Mutating a minibinder against a mycobacterial WYL domain

The binder covers a surface of β-strands and adjoining loops, where aromatic and aliphatic side chains lie among several arginines. This surface belongs to the WYL domain of the stress-involved WYL domain-containing regulator of Mycolicibacterium smegmatis.

Target sequence: DTAVAPDVLMTLARACRDREHVSTGYTDLRGNQTQRRLEPYQLVTTGRRWYLMAYDRDREDWRSLRLDRMSDVRATGTTF

Starting binder, 94 residues: SLIDLLKSLVKKKFKGAKSAKELKNALELAKAAFIIVLLDRDAKGFEKLLNAVKKLVKASGDKEVEKKFKKMEKKFKKLMASGKEDDDDKDVDN

This is the structural model for those sequences.
Amino acid sequence: DTAVAPDVLMTLARACRDREHVSTGYTDLRGNQTQRRLEPYQLVTTGRRWYLMAYDRDREDWRSLRLDRMSDVRATGTTF
Amino acid sequence: SLIDLLKSLVKKKFKGAKSAKELKNALELAKAAFIIVLLDRDAKGFEKLLNAVKKLVKASGDKEVEKKFKKMEKKFKKLMASGKEDDDDKDVDN
Repeated sequence: DTAVAPDVLMTLARACRDREHVSTGYTDLRGNQTQRRLEPYQLVTTGRRWYLMAYDRDREDWRSLRLDRMSDVRATGTTF
Repeated sequence: SLIDLLKSLVKKKFKGAKSAKELKNALELAKAAFIIVLLDRDAKGFEKLLNAVKKLVKASGDKEVEKKFKKMEKKFKKLMASGKEDDDDKDVDN
């Protein structure tokens, strides 16, 4: 299923609003799966795809992550 | 619009920055915004965002941030000009 689930959108929207840390699995172009610990900032859509603009805590850099490549999205309860 | 949203986010981050470290952080946020515009292939939006970020960087007065911006500008102008429709499913941290 490549569609973005409404509950994922709502979870991320709330996390952006509340500045809550997010943990997610992420599949890159090559099929590699990683775990991302994120400080989410903004949900953005181009019309074709949804992106999360977030600070990646492990990589210490800003990322624009595709929502359709995320799995097991969880707001972790801590804030930044 | 998408471009107006991105400009607003970046502007807010730059205006709130009080140190060289925070200015570098604001520039990295701008980088993430440029990647979205590049993936959308919006050449007009790219130029608008580029001009807005350039003004913010100049207003900052931080020479190191200006140097980083110039490198970033050169890289992204090349990427926009390439016009390749490669698979854009990859992580945008390329």

All structures and changes in binding described here come from computation, not measurement. Each trial mutates the template, the best design so far. Mutated residues are the binder's, and their contact partners are the target's.

1. Q: In helix 2, Asn25 hydrogen-bonds through its backbone to target Trp62, binder Leu29 rests against Trp62, and Lys31 has no steady partner. Is predicted binding lost with Asn25→Ser, Leu29→Phe and Lys31→Arg? A: No, much is gained, and this becomes the template. Ser25 hydrogen-bonds to Trp62, Phe29 spans Tyr41, Met53 and Trp62, and Arg31 stays free. The ring probably fills this hydrophobic patch better, though its effect is not isolated.

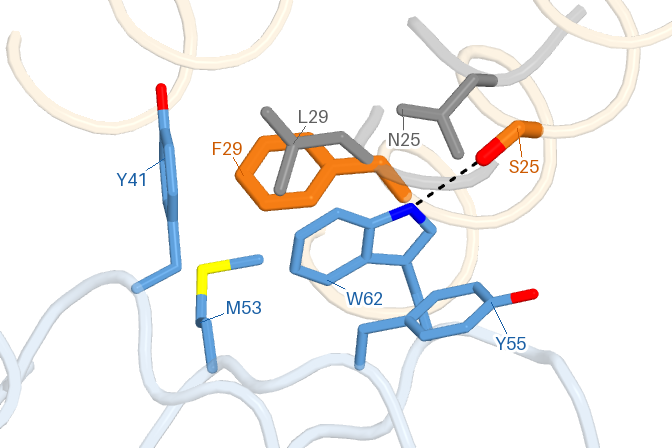
Leu29→Phe and Asn25→Ser (old side chains gray, new orange) with target Tyr41, Met53 and Trp62 (blue). Each close-up shows one of several predicted models, with close polar atoms joined by dashes; the text goes by what most predictions agree on, which may be fewer bonds.

2. Q: Leu9 in helix 1 touches target Gln42; in helix 2, Phe29 covers the hydrophobic patch and Asp40 meets Thr46 and Arg48. Claim: Leu9→Ser, Phe29→Val and Asp40→Asn improve predicted binding. Agree or disagree? A: Disagree; it is far worse. The binder cannot be placed reliably, perhaps because hydrophobic bulk and a salt-bridging charge disappear together.

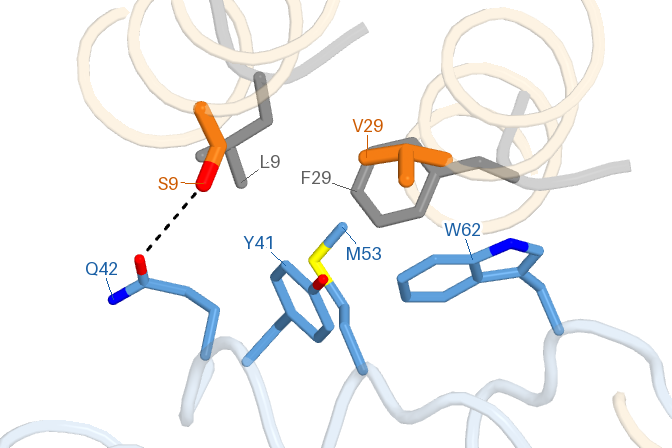
Phe29→Val and Leu9→Ser with target Tyr41, Gln42, Met53 and Trp62.

3. Q: Ile36 in helix 2 nestles among target Val44, Tyr51, Met53 and Ser64; Asp87, in the binder's tail loop, contacts Leu29 and Arg69. Do Ile36→Tyr and Asp87→Ile leave less predicted affinity? A: Yes, far less. Tyr36 keeps those neighbours and hydrogen-bonds to Ser64, while Ile87 only grazes target Leu29. The binder shifts, suggesting that tyrosine is too bulky here.

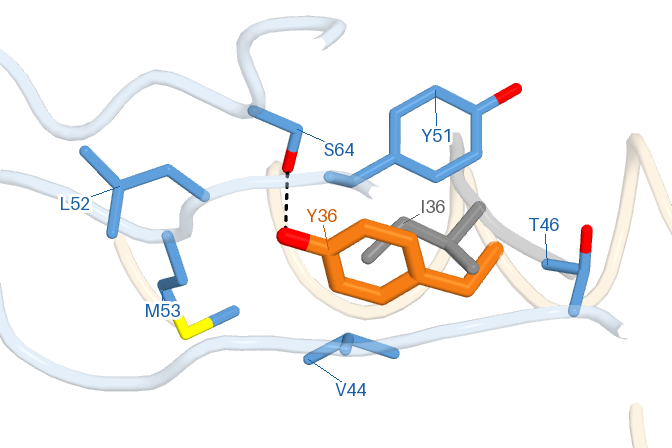
Ile36→Tyr with target Val44, Tyr51, Met53 and Ser64.

4. Q: In helix 1, Leu9 touches target Gln42, and Lys13 lies against Tyr41 and Trp62. Is predicted binding lost with Leu9→Asn and Lys13→Met? A: Yes, it declines steeply. Asn9 meets Tyr41 instead, and Met13 keeps only Trp62. Either a polar residue replacing leucine or the loss of lysine's charge beside aromatic rings could be responsible.

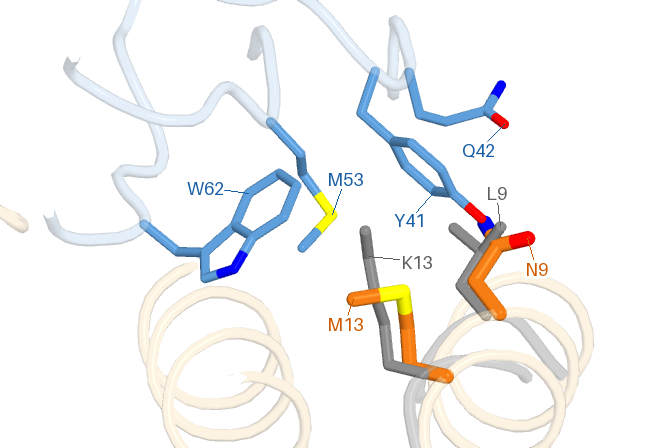
Leu9→Asn and Lys13→Met with target Tyr41, Gln42 and Trp62.

5. Q: Phe29 covers target Tyr41, Met53 and Trp62; the tail's Lys90 pairs with Asp61 and touches Arg63. Claim: Phe29→Leu with Lys90→Asp makes a better binder. Agree or disagree? A: Disagree; it is predicted to bind far worse. Binder Leu29 keeps the same partners, but Lys13 leaves Tyr41 and Trp62. Asp90 pairs with Arg30 but approaches Asp28. Thinner packing and repulsion may both contribute.

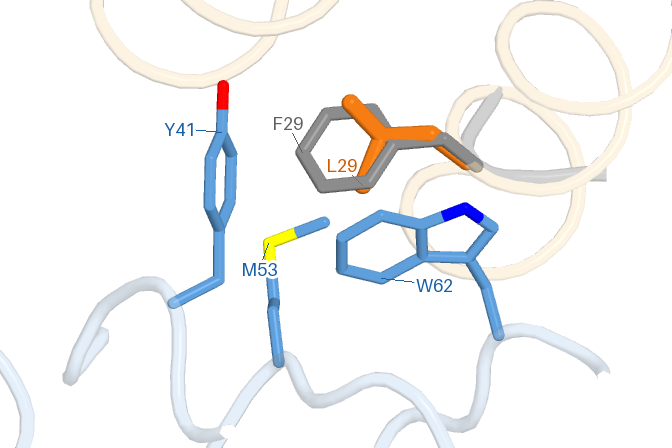
Phe29→Leu with target Tyr41, Met53 and Trp62.

6. Q: Leu2 in helix 1 touches target Thr46, while the tail's Asp86 has no lasting contact. Does the variant with Leu2→Tyr and Asp86→Glu retain less computed affinity? A: No, it holds more and becomes the template. Tyr2 reaches Val44 as well as Thr46, Glu86 stays free, and binder Asp40 gains a hydrogen bond to Thr46. Fuller coverage around Val44 may help.

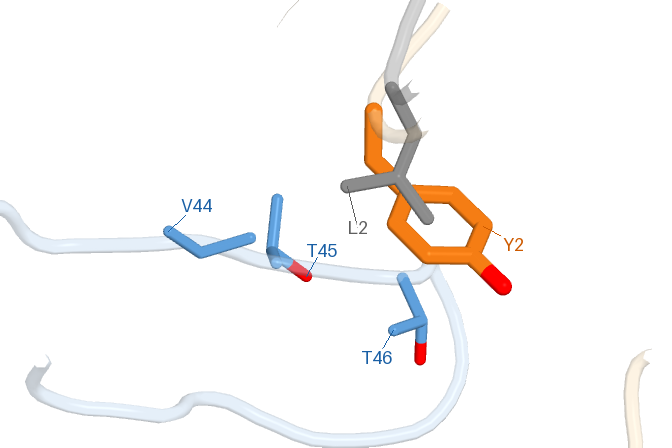
Leu2→Tyr with target Val44, Thr45 and Thr46.

7. Q: Along helix 2, Ser25 hydrogen-bonds to target Trp62, Ala32 sits against Trp62, Arg63 and Ser64, and Leu39 meets Arg49 and Tyr51. Is modelled binding lost with Ser25→Leu, Ala32→Val and Leu39→Ile? A: Yes, it falls sharply. Leu25 loses its hydrogen bond, and Val32 loses the backbone bond to Ser64. Ile39 keeps Tyr51, but its backbone bond moves to Arg48. Branched side chains may seat the helix poorly.

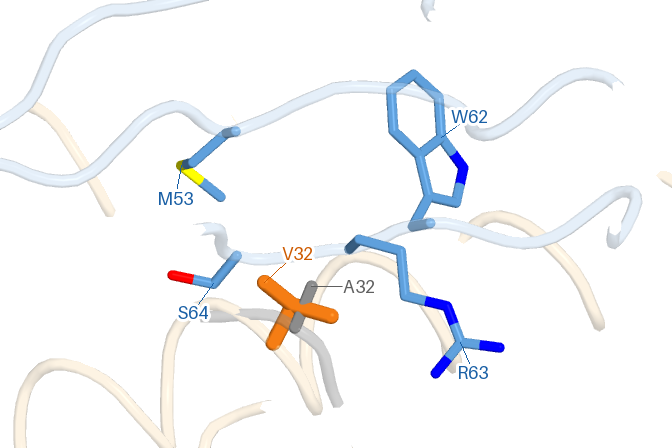
Ala32→Val with target Trp62, Arg63 and Ser64.

8. Q: Lys13 leans on target Tyr41 and Trp62, and Ala32 on Trp62 and Arg63. Claim: Lys13→Leu with Ala32→Gln improves predicted binding. Agree or disagree? A: Disagree; it is much worse. Leu13 keeps only Trp62. Gln32 adds hydrogen bonds to the target backbone, but binder Arg31 loses its salt bridge to Asp61. The new bonds apparently cannot offset crowding or the missing lysine.

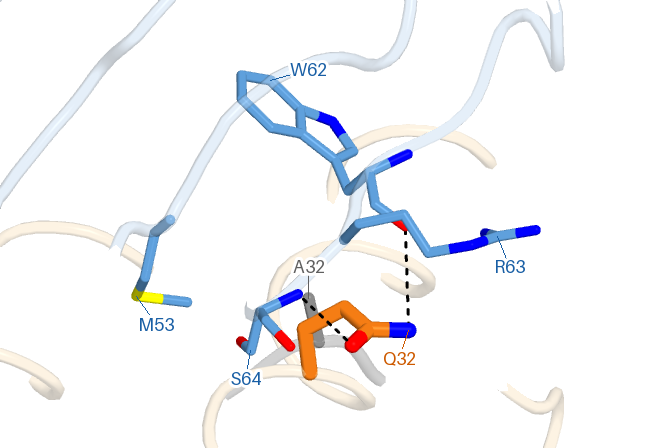
Ala32→Gln with target Trp62, Arg63 and Ser64.

9. Q: Lys13 contacts target Tyr41 and Trp62, and Asp87 hydrogen-bonds to the backbone of target Leu29. Do Lys13→Leu and Asp87→Met leave less expected affinity? A: Yes, less remains. Leu13 has no steady contact, Met87 merely brushes target Leu29, and binder Phe29 loses Tyr41. Looser packing at the hydrophobic patch is a plausible cause.

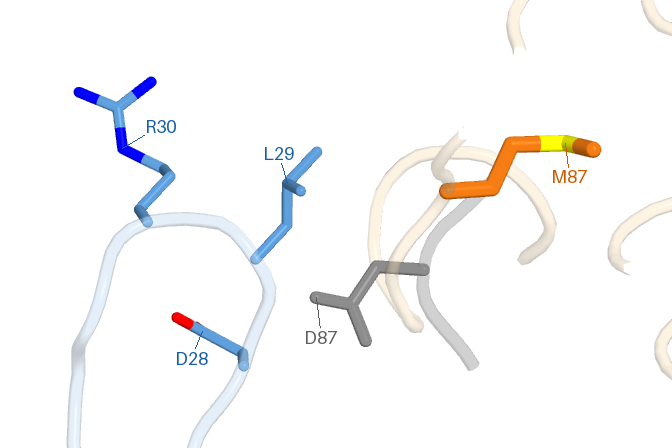
Asp87→Met with target Asp28, Leu29 and Arg30.

10. Q: In the tail, Asp87 touches target Leu29, and Asp89 pairs with Arg36, Arg59 and Arg63; both lie near target Asp28. Is predicted binding lost with Asp87→Tyr and Asp89→Glu? A: No, it is roughly preserved, and the template stays. Tyr87 skims Leu29, Glu89 keeps Arg36 and Arg63, and binder Glu86 picks up Arg49 and Arg66. The tail seems to compensate by exchanging partners.

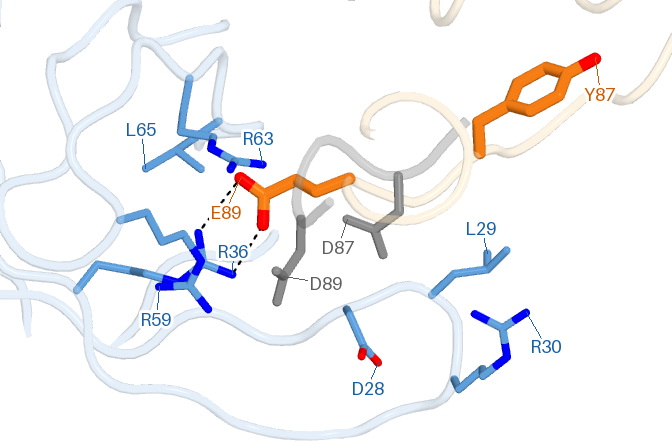
Asp89→Glu and Asp87→Tyr with target Leu29, Arg36, Arg59 and Arg63.

11. Q: Ile35 in helix 2 lacks a steady partner, Asp40 bonds to target Thr46, Tyr51 and Arg48, and Asp89 pairs with arginines. Claim: Ile35→Phe, Asp40→Glu and Asp89→Glu make a better binder. Agree or disagree? A: Agree, it is predicted to bind better and becomes the template. Glu40 keeps its partners, lies against Arg48 and Tyr51, and adds a salt bridge to Arg49. Phe35 grazes Ser64, and Glu89 pairs with Arg36 and Arg59. Longer reach at position 40 may help, though no trial isolates it.

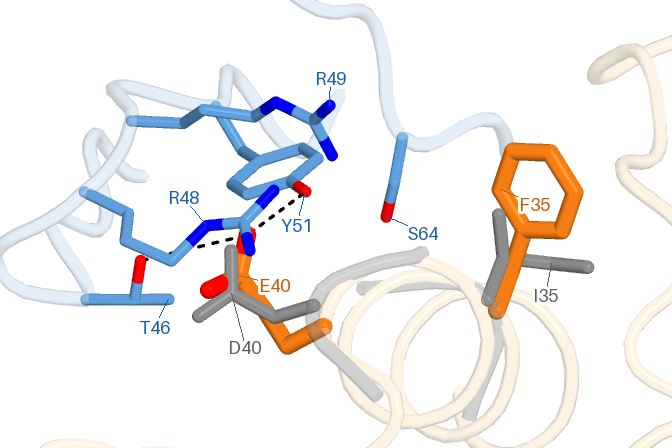
Asp40→Glu and Ile35→Phe with target Thr46, Arg48, Arg49, Tyr51 and Ser64.

12. Q: Lys13 and Phe29 share the hydrophobic patch, while the tail's Glu85 hardly reaches target Leu29. Do Lys13→Phe, Phe29→Met and Glu85→Trp leave less computed affinity? A: Yes, it drops. Phe13 keeps Tyr41 and Trp62, Met29 loses Tyr41, and Trp85 settles against target Leu29. A neutral ring may be a poor substitute for lysine's charge beside these aromatics.

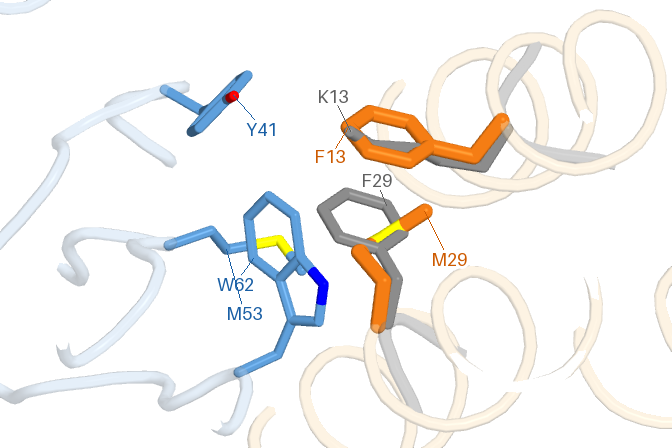
Phe29→Met and Lys13→Phe with target Tyr41, Met53 and Trp62.

13. Q: Leu6 in helix 1 touches target Val44, Glu28 in helix 2 sits near the like-charged Asp61, and the tail's Asp88 pairs with Arg36 and Arg63. Is modelled binding lost with Leu6→Met, Glu28→Gln and Asp88→Ala? A: No, it is about the same, and the template stays. Met6 moves to Met53, Gln28 brushes Asp61 and Trp62, and Ala88 disengages. Reduced repulsion may balance the lost salt bridges.

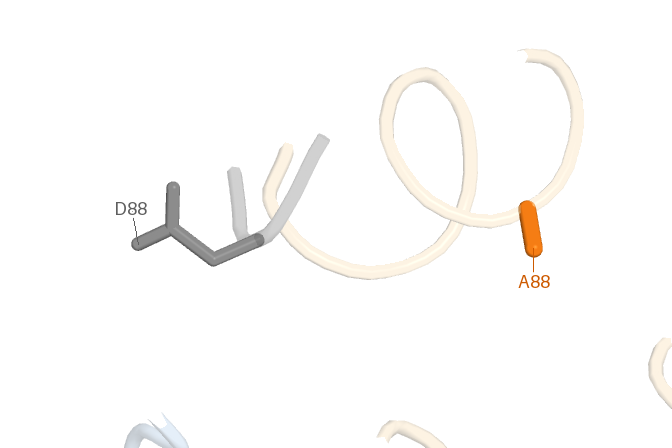
Asp88→Ala, with the old binder laid onto the new pose and no target residue close enough to draw.

14. Q: In the tail, Asp87 contacts target Leu29 and the like-charged Asp28, while Asp93 has no stable partner. Claim: Asp87→Tyr with Asp93→Tyr improves predicted binding. Agree or disagree? A: Agree, and this becomes the template. Tyr87 only skims Leu29, but Tyr93 lies against Asp61 and Arg63 and hydrogen-bonds to the Trp62 backbone. That foothold may explain the gain, since Tyr87 brought no evident benefit in trial 10, albeit in another background.

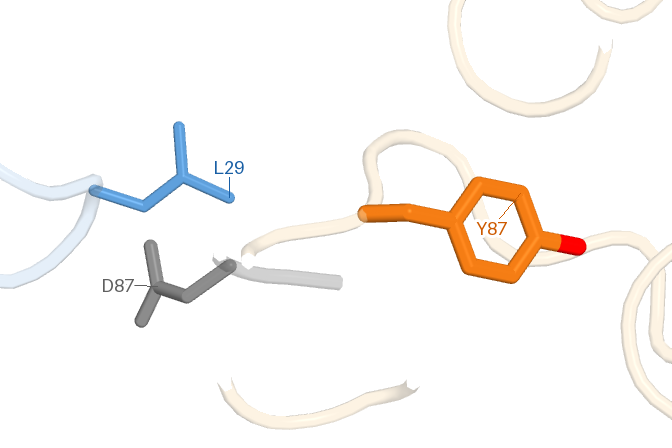
Asp87→Tyr with target Leu29, the old binder laid onto the new pose.

15. Q: Tyr2 touches target Thr46, and Phe29 covers Tyr41, Met53 and Trp62. Does the variant with Tyr2→Thr and Phe29→Met retain less predicted affinity? A: No, it retains about the same, and the template stays. Thr2 hydrogen-bonds to the Thr45 backbone, and Met29 spans the whole patch, unlike in trial 12. Flexible methionine can apparently stand in for the ring in some settings.

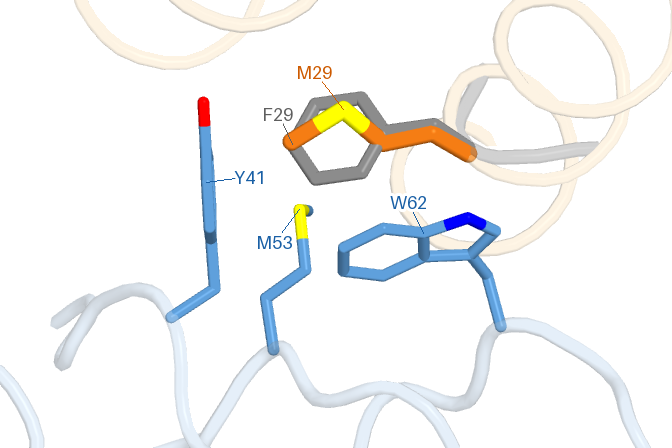
Phe29→Met with target Tyr41, Met53 and Trp62.

16. Q: Leu6 touches target Val44, Ala32 lies against Trp62 and Arg63, and Ile36 sits among Val44, Tyr51, Met53 and Ser64. Is computed binding lost with Leu6→Val, Ala32→Trp and Ile36→Lys? A: Yes, it declines greatly. No dependable arrangement of the complex emerges. Tryptophan probably overfills a tight space, and lysine would bury a charge among largely hydrophobic neighbours.

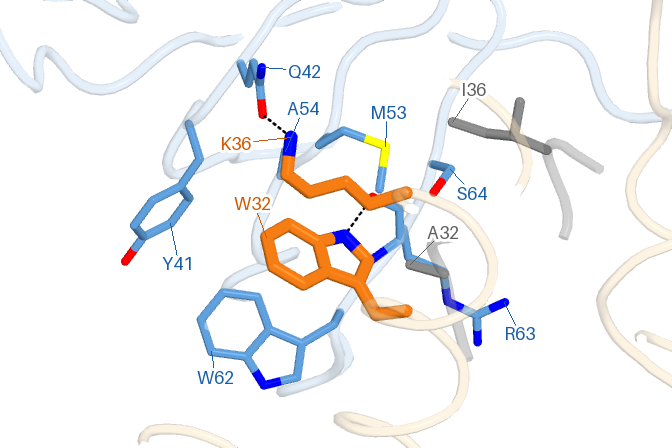
Ala32→Trp and Ile36→Lys with target Met53, Trp62, Arg63 and Ser64.

17. Q: Glu28 lies near target Asp61, Glu86 pairs with Arg49 and Arg66, and Glu89 with Arg36 and Arg63. Claim: Glu28→Leu, Glu86→Gln and Glu89→His improve predicted binding. Agree or disagree? A: Disagree; it is about equal. Leu28 grazes Asp61 and Trp62, Gln86 touches target Leu29, and His89 meets Tyr26, Arg63 and the Ser64 backbone. New contacts and less repulsion may offset the missing salt bridges.

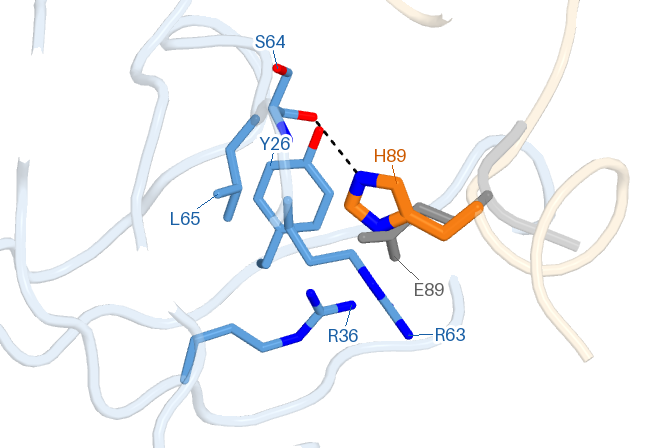
Glu89→His with target Tyr26, Arg36, Arg63 and Ser64.

The best design overall comes from trial 14 and is predicted to bind far better than the start. It carries Leu2→Tyr, Asn25→Ser, Leu29→Phe, Lys31→Arg, Ile35→Phe, Asp40→Glu, Asp86→Glu, Asp87→Tyr, Asp89→Glu and Asp93→Tyr.

Final sequence: SYIDLLKSLVKKKFKGAKSAKELKSALEFARAAFFIVLLERDAKGFEKLLNAVKKLVKASGDKEVEKKFKKMEKKFKKLMASGKEEYDEKDVYN

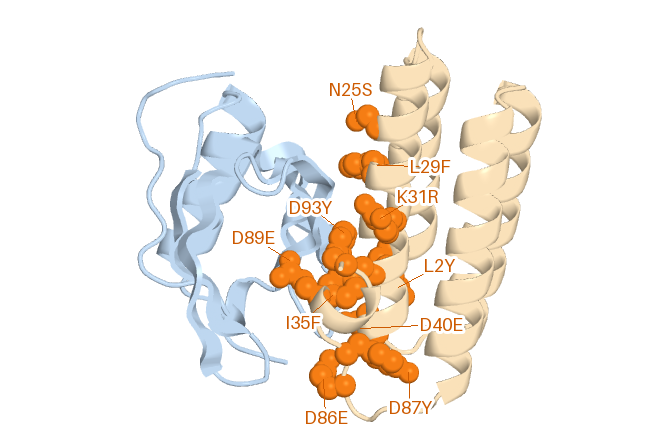
The final complex, target pale blue and binder pale orange, with side chains that differ from the start as orange spheres.

Because mutations came in groups, preferences at single positions are inferences. The predictions favor an interface carried by helix 2: phenylalanine, or sometimes methionine, at 29 over target Tyr41, Met53 and Trp62; small alanine at 32; and aliphatic isoleucine at 36. Around these, they favor a hydrogen-bonding serine at 25, leucine at 39, and glutamate at 40 reaching target Thr46, Arg48 and Tyr51.

In helix 1 they favor keeping Leu9 and Lys13. The binder's tail tolerates more change, with acids near the target's arginines apparently replaceable and tyrosine at 93 promising. The changes to avoid, by these predictions, are bulk at 32, a large ring or charge at 36, leucine or valine at 29, small polar residues at 9, and hydrophobic replacements for Lys13.